Engineer: The target is the putative peroxiredoxin sll0755 from Synechocystis sp.

Target sequence: MTEVLRVGQPAPDFTATAIVDQSFQTVKLSTYRGKYLVLFFYPLDFTFVCPTEIIAFSDRHSEFTALDTEVVGISVDSEFSHLAWIQTERKMGGIGNINYPLVSDLKKEISQAYNVLEPDAGIALRGLFIIDREGILQYATVNNLSFGRSVDETLRVLKAIRHVQSHPNEVCPVDWQEGDKTMIPDPEKAKTYFETVAEP

Starting binder sequence: GKITFTLGGKKKTYPANDLVAIQKAIKEKYKSLSAADKAKLLNAKPDEALAVMEEVLGDDLEIDSSVNPGFVAHRLVNFAAEDALGELR

The two are predicted to dock like this:
């Protein structure tokens, strides 16, 4: 039976080779149970938009670990391409060493399962997925090839997911930032929220 | 930046930011290589990719100085890896 990608359902599992700290390791999605996971796809190594995103997620990696969250990048490149890219300095068109794994989806099966495979070129669209501690997909975005994703928005959504999972009677309303008011989705109790945001 | 390939005796030029078109062009060029050249790409270590690309493509590739030649070199090596797995379409 073919697994369907859907927010609120288990994220598709996979086992694949990754580059981690200059060495090849096997990464299995289900080993991330117990932590949040940001899984993001990028089209190809040695390009222009991809390194800006990969570098930003690495430079800001501590903001994710502070939220008990792992980061994993993935493209259709081989693990050898990933290694060469990490071993290339940023000023020479590489990304340098990074703080999280880069997974090889050379067979394109993972990109297909996450519905981000561009079929003509066989490369991944810019999909980003947040998977919770129980392996349930909570957030999915897919950007076209020419524009990158936002680390700030990823963190904002991650914080909202964590908040509602620790406060099951609350919901995060529009443009919610950590520290903002939330709603209780009950007609009487929701009036408190609307009264505080209404402007006289 | 631009990348120009000689494919079947014809030059074709691609903008470096057209990832779909360039990926397809590199795949077509890879498929045109001899078995010996494909084997060189398959056996290339990560730090050999540029030199092997220059050897197997020669004058068939022109890259603007603003484009990282590793972009083409590692795509060729990736296609060799896909080919060895029987995944190249």

Analyst: Every structure and outcome here is a computed prediction, with nothing measured in a lab.

Engineer: The first mutant combines S66F, G70Y and R75V. Binder Ser66 grazes target Phe48, and Gly70 grazes target Phe46. Binder Arg75 lies against target Leu44, hydrogen-bonds to the Asp45 backbone and forms a salt bridge with Asp77. What happens?

Analyst: Predicted affinity decreases, so the starting design remains the parent. Phe66 still only grazes the target, while Tyr70 rests on target Phe46. Val75 keeps target Leu44 but loses the polar contacts, a plausible cost, though the substitutions aren't separated.

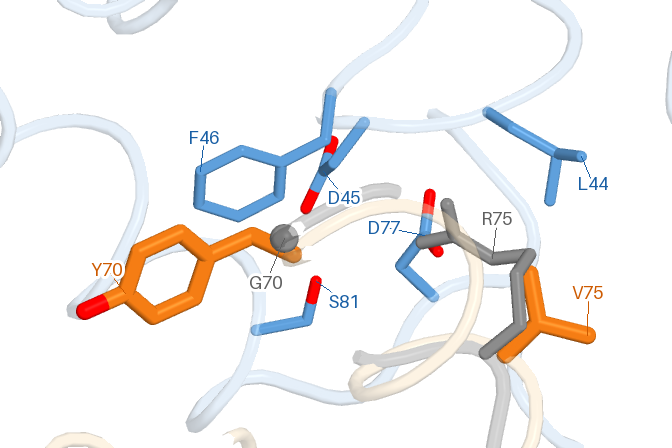
R75V and G70Y near target Leu44, Asp45, Phe46 and Asp77, with old side chains gray, new ones orange and target residues blue. Each close-up shows one of several predicted models, with close polar atoms joined by dashes; the text follows the consensus of the predictions, so the two can differ.

Engineer: What about Q23Y, P46I and E82R? Binder Gln23 touches target Leu44, Ala121 and Ile123, and Pro46 meets target Phe80. Binder Glu82 contacts target Leu106 and pairs with Lys108.

Analyst: Predicted affinity decreases sharply. The complex can't be modelled reliably, so the new contacts are unknown. Putting a positive arginine where glutamate pairs with target Lys108 may contribute.

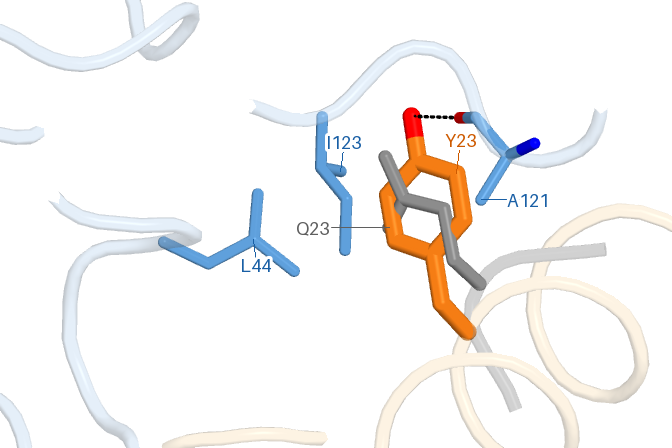
Q23Y with target Leu44, Ala121 and Ile123.

Engineer: And H74N alone? His74, in the binder's fourth helix, leans on target Phe46.

Analyst: That is computed to be unfavorable. Asn74 retains target Phe46 and hydrogen-bonds to Ser81, but binder Leu19 loses target Pro43, and binder Leu85 loses target Lys107. Histidine's ring may suit its aromatic neighbor better than a small amide does.

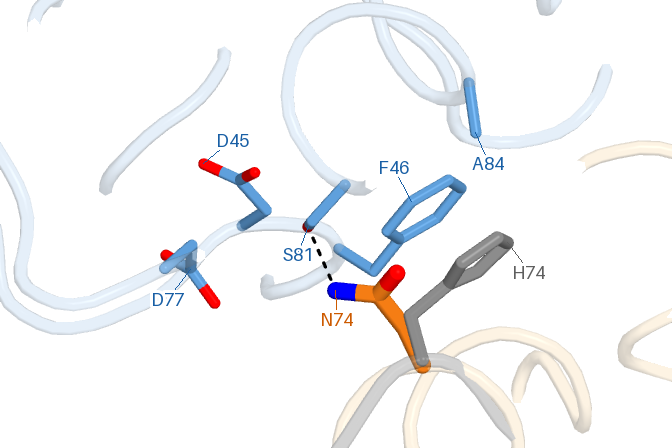
H74N with target Phe46, Ser81 and Ala84.

Engineer: How does R75H fare? It replaces the arginine that reaches target Leu44, Asp45 and Asp77 from that same helix.

Analyst: Predicted affinity decreases. His75 keeps those partners, but a hydrogen bond replaces the salt bridge to target Asp77. Histidine is mostly neutral, which suggests that the positive charge matters here.

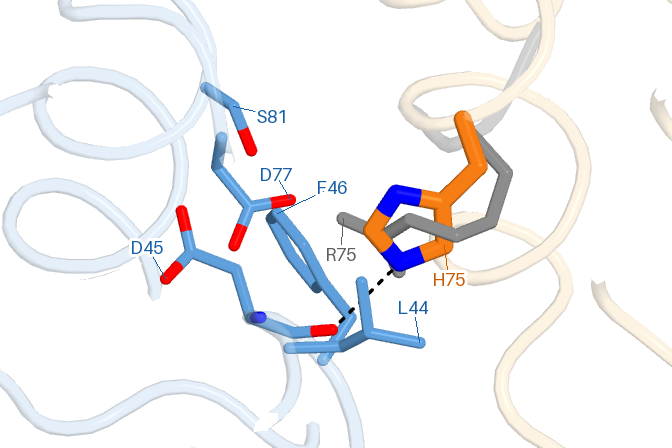
R75H with target Leu44, Asp45 and Asp77.

Engineer: Next are Y14F, G70A and E87L. Binder Tyr14, in the second strand, has no lasting target contact. Gly70, in the fourth helix, skims target Phe46, and loop residue Glu87 touches target Lys107.

Analyst: Predicted affinity increases slightly, and this mutant becomes the parent. Ala70 settles against target Phe46, and Leu87 keeps target Lys107, although binder Leu85 loses it. Alanine may fill a small gap and steady the helix, but no single substitution can take the credit.

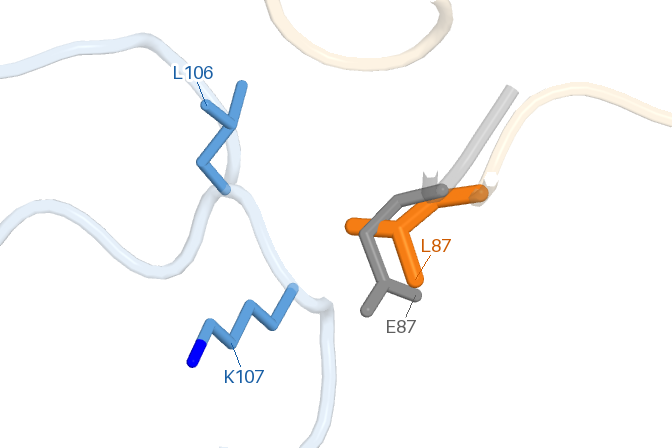
E87L with target Leu106 and Lys107.

Engineer: What do Q23Y, P46L and L87V do to that parent? Gln23, in the binder's first helix, contacts target Leu44, Ala121 and Ile123. Pro46, in its third helix, meets target Phe80, and Leu87 lies along target Lys107.

Analyst: Together they are computed to be unfavorable. Tyr23 adds a hydrogen bond to target Lys108, and Leu46 extends to target Leu83 and Ala84. However, Val87 hardly reaches target Lys107, and binder Arg75 loses target Leu44 and the Asp45 backbone. The added bulk may shift the binder away from existing contacts.

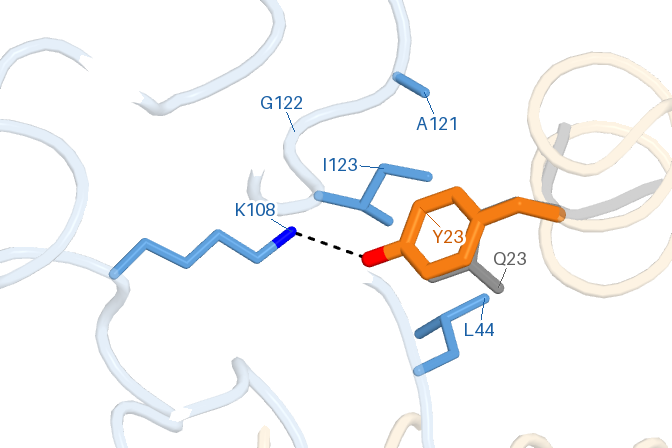
Q23Y with target Leu44, Lys108, Ala121 and Ile123.

Engineer: What about N78A? Asn78, in the binder's fourth helix, sits against target Asp77 and hydrogen-bonds to it and to Ser78, including the serine's backbone.

Analyst: There is a decrease in predicted affinity. Ala78 makes no persistent contact, binder Pro46 loses target Phe80, and binder Arg75 loses the target's Asp45 backbone. A methyl group probably can't replace the polar anchoring at this position.

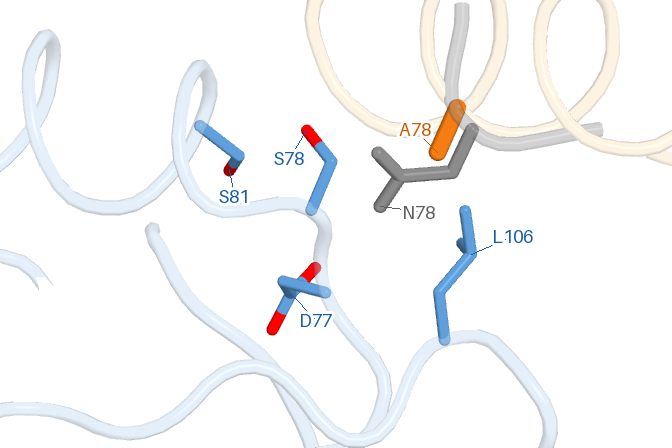
N78A with target Asp77, Ser78 and Leu106.

Engineer: Another mutant has P46L, R75T and L87D. In the parent, Pro46 touches target Phe80, Arg75 engages target Leu44, Asp45 and Asp77, and Leu87 meets target Lys107.

Analyst: This one is computed to be strongly unfavorable. Leu46 again adds target Leu83 and Ala84, but Thr75 has no stable partner and Asp87 only brushes target Lys107. Binder Phe71 also loses target Leu44, and binder Asn78 loses target Asp77. Disruption around position 75 is a likely contributor, though it isn't isolated.

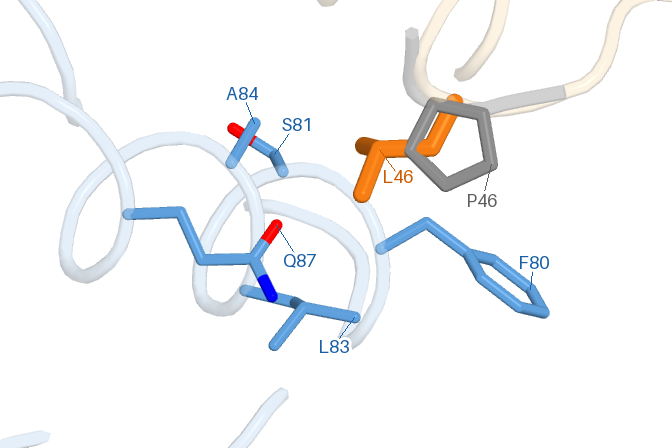
P46L with target Phe80, Leu83 and Ala84.

Engineer: And R75I by itself, replacing the arginine beside target Leu44, Asp45 and Asp77?

Analyst: Predicted affinity decreases. Ile75 holds only target Leu44, and the salt bridge from binder Lys24 to target Asp120 also disappears. As with valine, hydrophobic contact seems unable to make up for arginine's polar interactions.

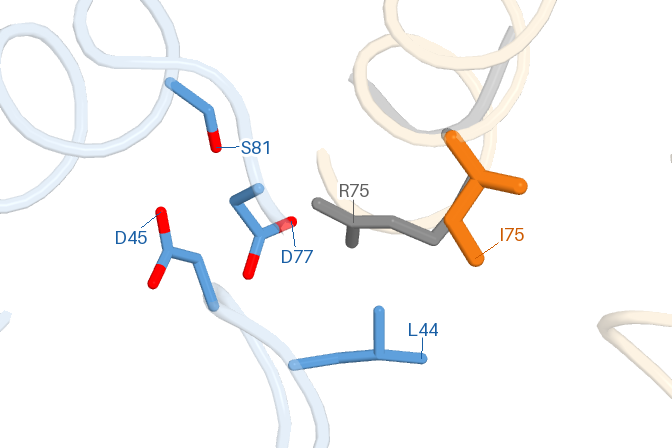
R75I with target Leu44, Asp45 and Asp77.

Engineer: How about N78D? The parent's Asn78 hydrogen-bonds to target Asp77 and Ser78.

Analyst: Predicted affinity increases greatly, making this the new parent. Asp78 keeps the hydrogen bonds to the side chain and backbone of target Ser78, and now nestles against that serine and Leu106. Binder Lys24 gains target Ala121. The carboxylate may accept stronger hydrogen bonds than the amide. It also sits near the negative charge of target Asp77, normally a penalty, so the contacts only partly explain the gain.

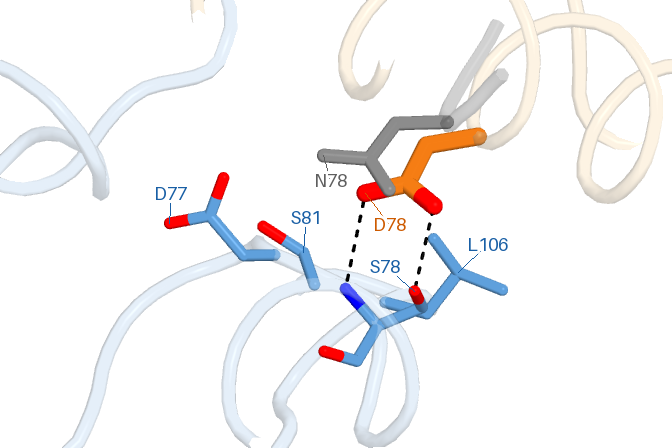
N78D with target Asp77, Ser78 and Leu106.

Engineer: What happens with A70V and F71K? Binder Ala70 touches target Phe46, while its helix neighbor Phe71 covers target Leu44, Phe46 and Thr47.

Analyst: The pair is computed to be unfavorable. Both new residues contact target Phe46, but Lys71 gives up target Leu44 and Thr47. Binder His74 loses target Phe46, and binder Arg75 loses its salt bridge. A charged lysine probably suits this largely hydrophobic patch poorly, though valine may share the blame.

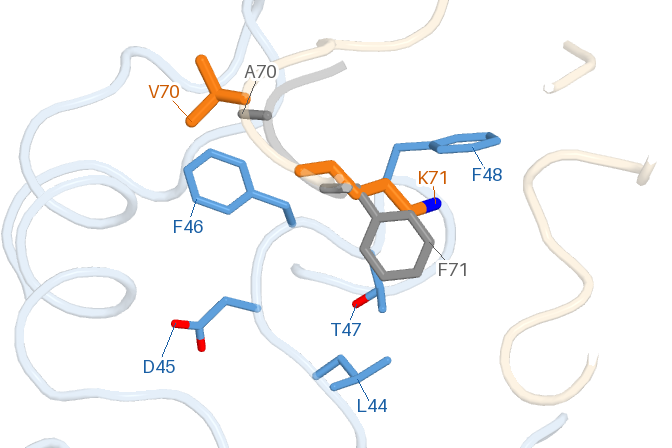
F71K and A70V with target Leu44, Phe46 and Thr47.

Engineer: And R75L with D78N? Binder Arg75 now contacts target Leu44 and pairs with Asp77, while binder Asp78 engages target Ser78 and Leu106.

Analyst: Predicted affinity decreases steeply. Leu75 retains only target Leu44, and Asn78 regains its hydrogen bond to target Asp77 but loses Leu106. Both substitutions probably hurt, since one removes the salt bridge and the other reverses a large gain.

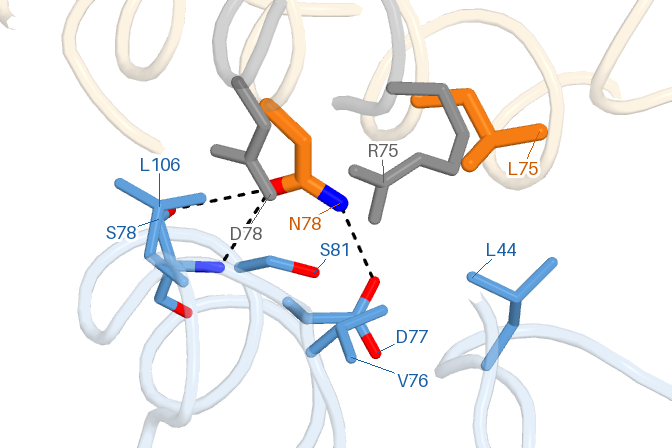
D78N and R75L with target Leu44, Asp77, Ser78 and Leu106.

Engineer: What about P15E and D47S? Binder Pro15 is in the second strand and Asp47 in the third helix, and neither consistently touches the target.

Analyst: Predicted affinity is essentially unchanged, so the parent stays. Neither new residue engages the target. Binder Gln23 gains target Leu44, while binder Ala16 and Leu19 lose target Phe48 and Thr47, respectively, with little apparent net effect.

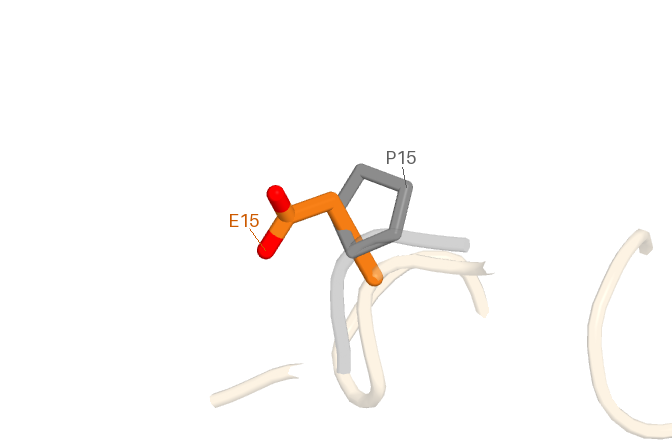
P15E, with no target residue close enough to draw.

Engineer: And P15E with V77A? Like Pro15, binder Val77 in the fourth helix has no regular target contact.

Analyst: That is computed to be slightly favorable, and both substitutions are kept. Neither Glu15 nor Ala77 makes a lasting contact with the target, so contacts don't explain the gain.

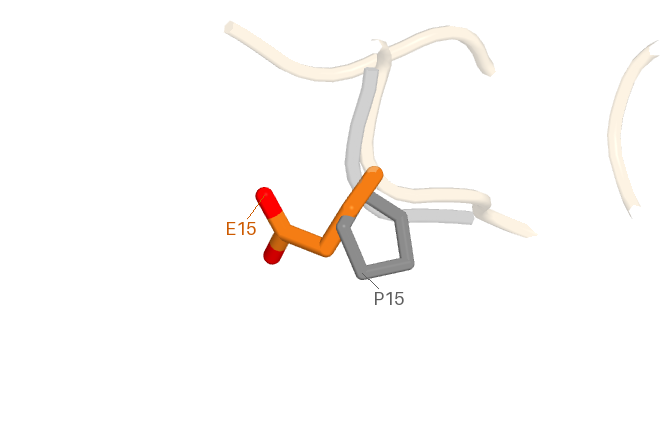
P15E, shown without target residues because none is near enough.

Engineer: Which design is best overall?

Analyst: The mutant just described, which carries Y14F, P15E, G70A, V77A, N78D and E87L. Its predicted affinity is far above that of the starting design, and its interface is modelled with confidence.

Final binder sequence: GKITFTLGGKKKTFEANDLVAIQKAIKEKYKSLSAADKAKLLNAKPDEALAVMEEVLGDDLEIDSSVNPAFVAHRLADFAAEDALGLLR

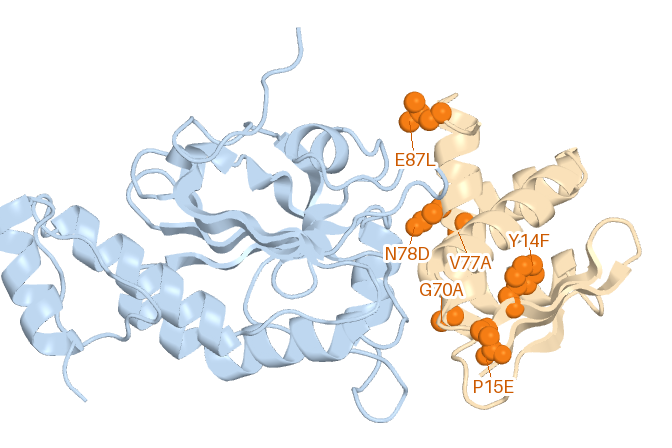
The whole final complex, with the target pale blue, the binder pale orange and side chains that differ from the start as orange spheres.

Engineer: So what does this target want from a binder?

Analyst: The predictions favor an interface centered on the binder's fourth helix. Its polar anchors are Arg75, whose positive side chain pairs with target Asp77, and Asp78, which hydrogen-bonds to target Ser78 and gives the clearest gain from a single substitution. Beside them, a small Ala70 and the rings of Phe71 and His74 gather around target Phe46, with Phe71 also covering target Leu44 and Thr47. Farther along, acidic Glu82 pairs with target Lys108.

At the edges, the favored design keeps binder Leu19 against target Pro43 and Thr47, Gln23 against target Ala121 and Ile123, and Lys24 paired with target Asp120. Binder Pro46 meets target Phe80, and Leu87 meets target Lys107. None of these edge positions is tested alone.

The predictions argue against removing the charge at binder position 75, trimming 78 to alanine or putting asparagine at 74. Lysine at 71, arginine at 82 and bulkier residues at 23 and 46 also look unfavorable, though only on evidence from combined substitutions. In these models, extra contacts at the rim don't make up for weakening the central ones.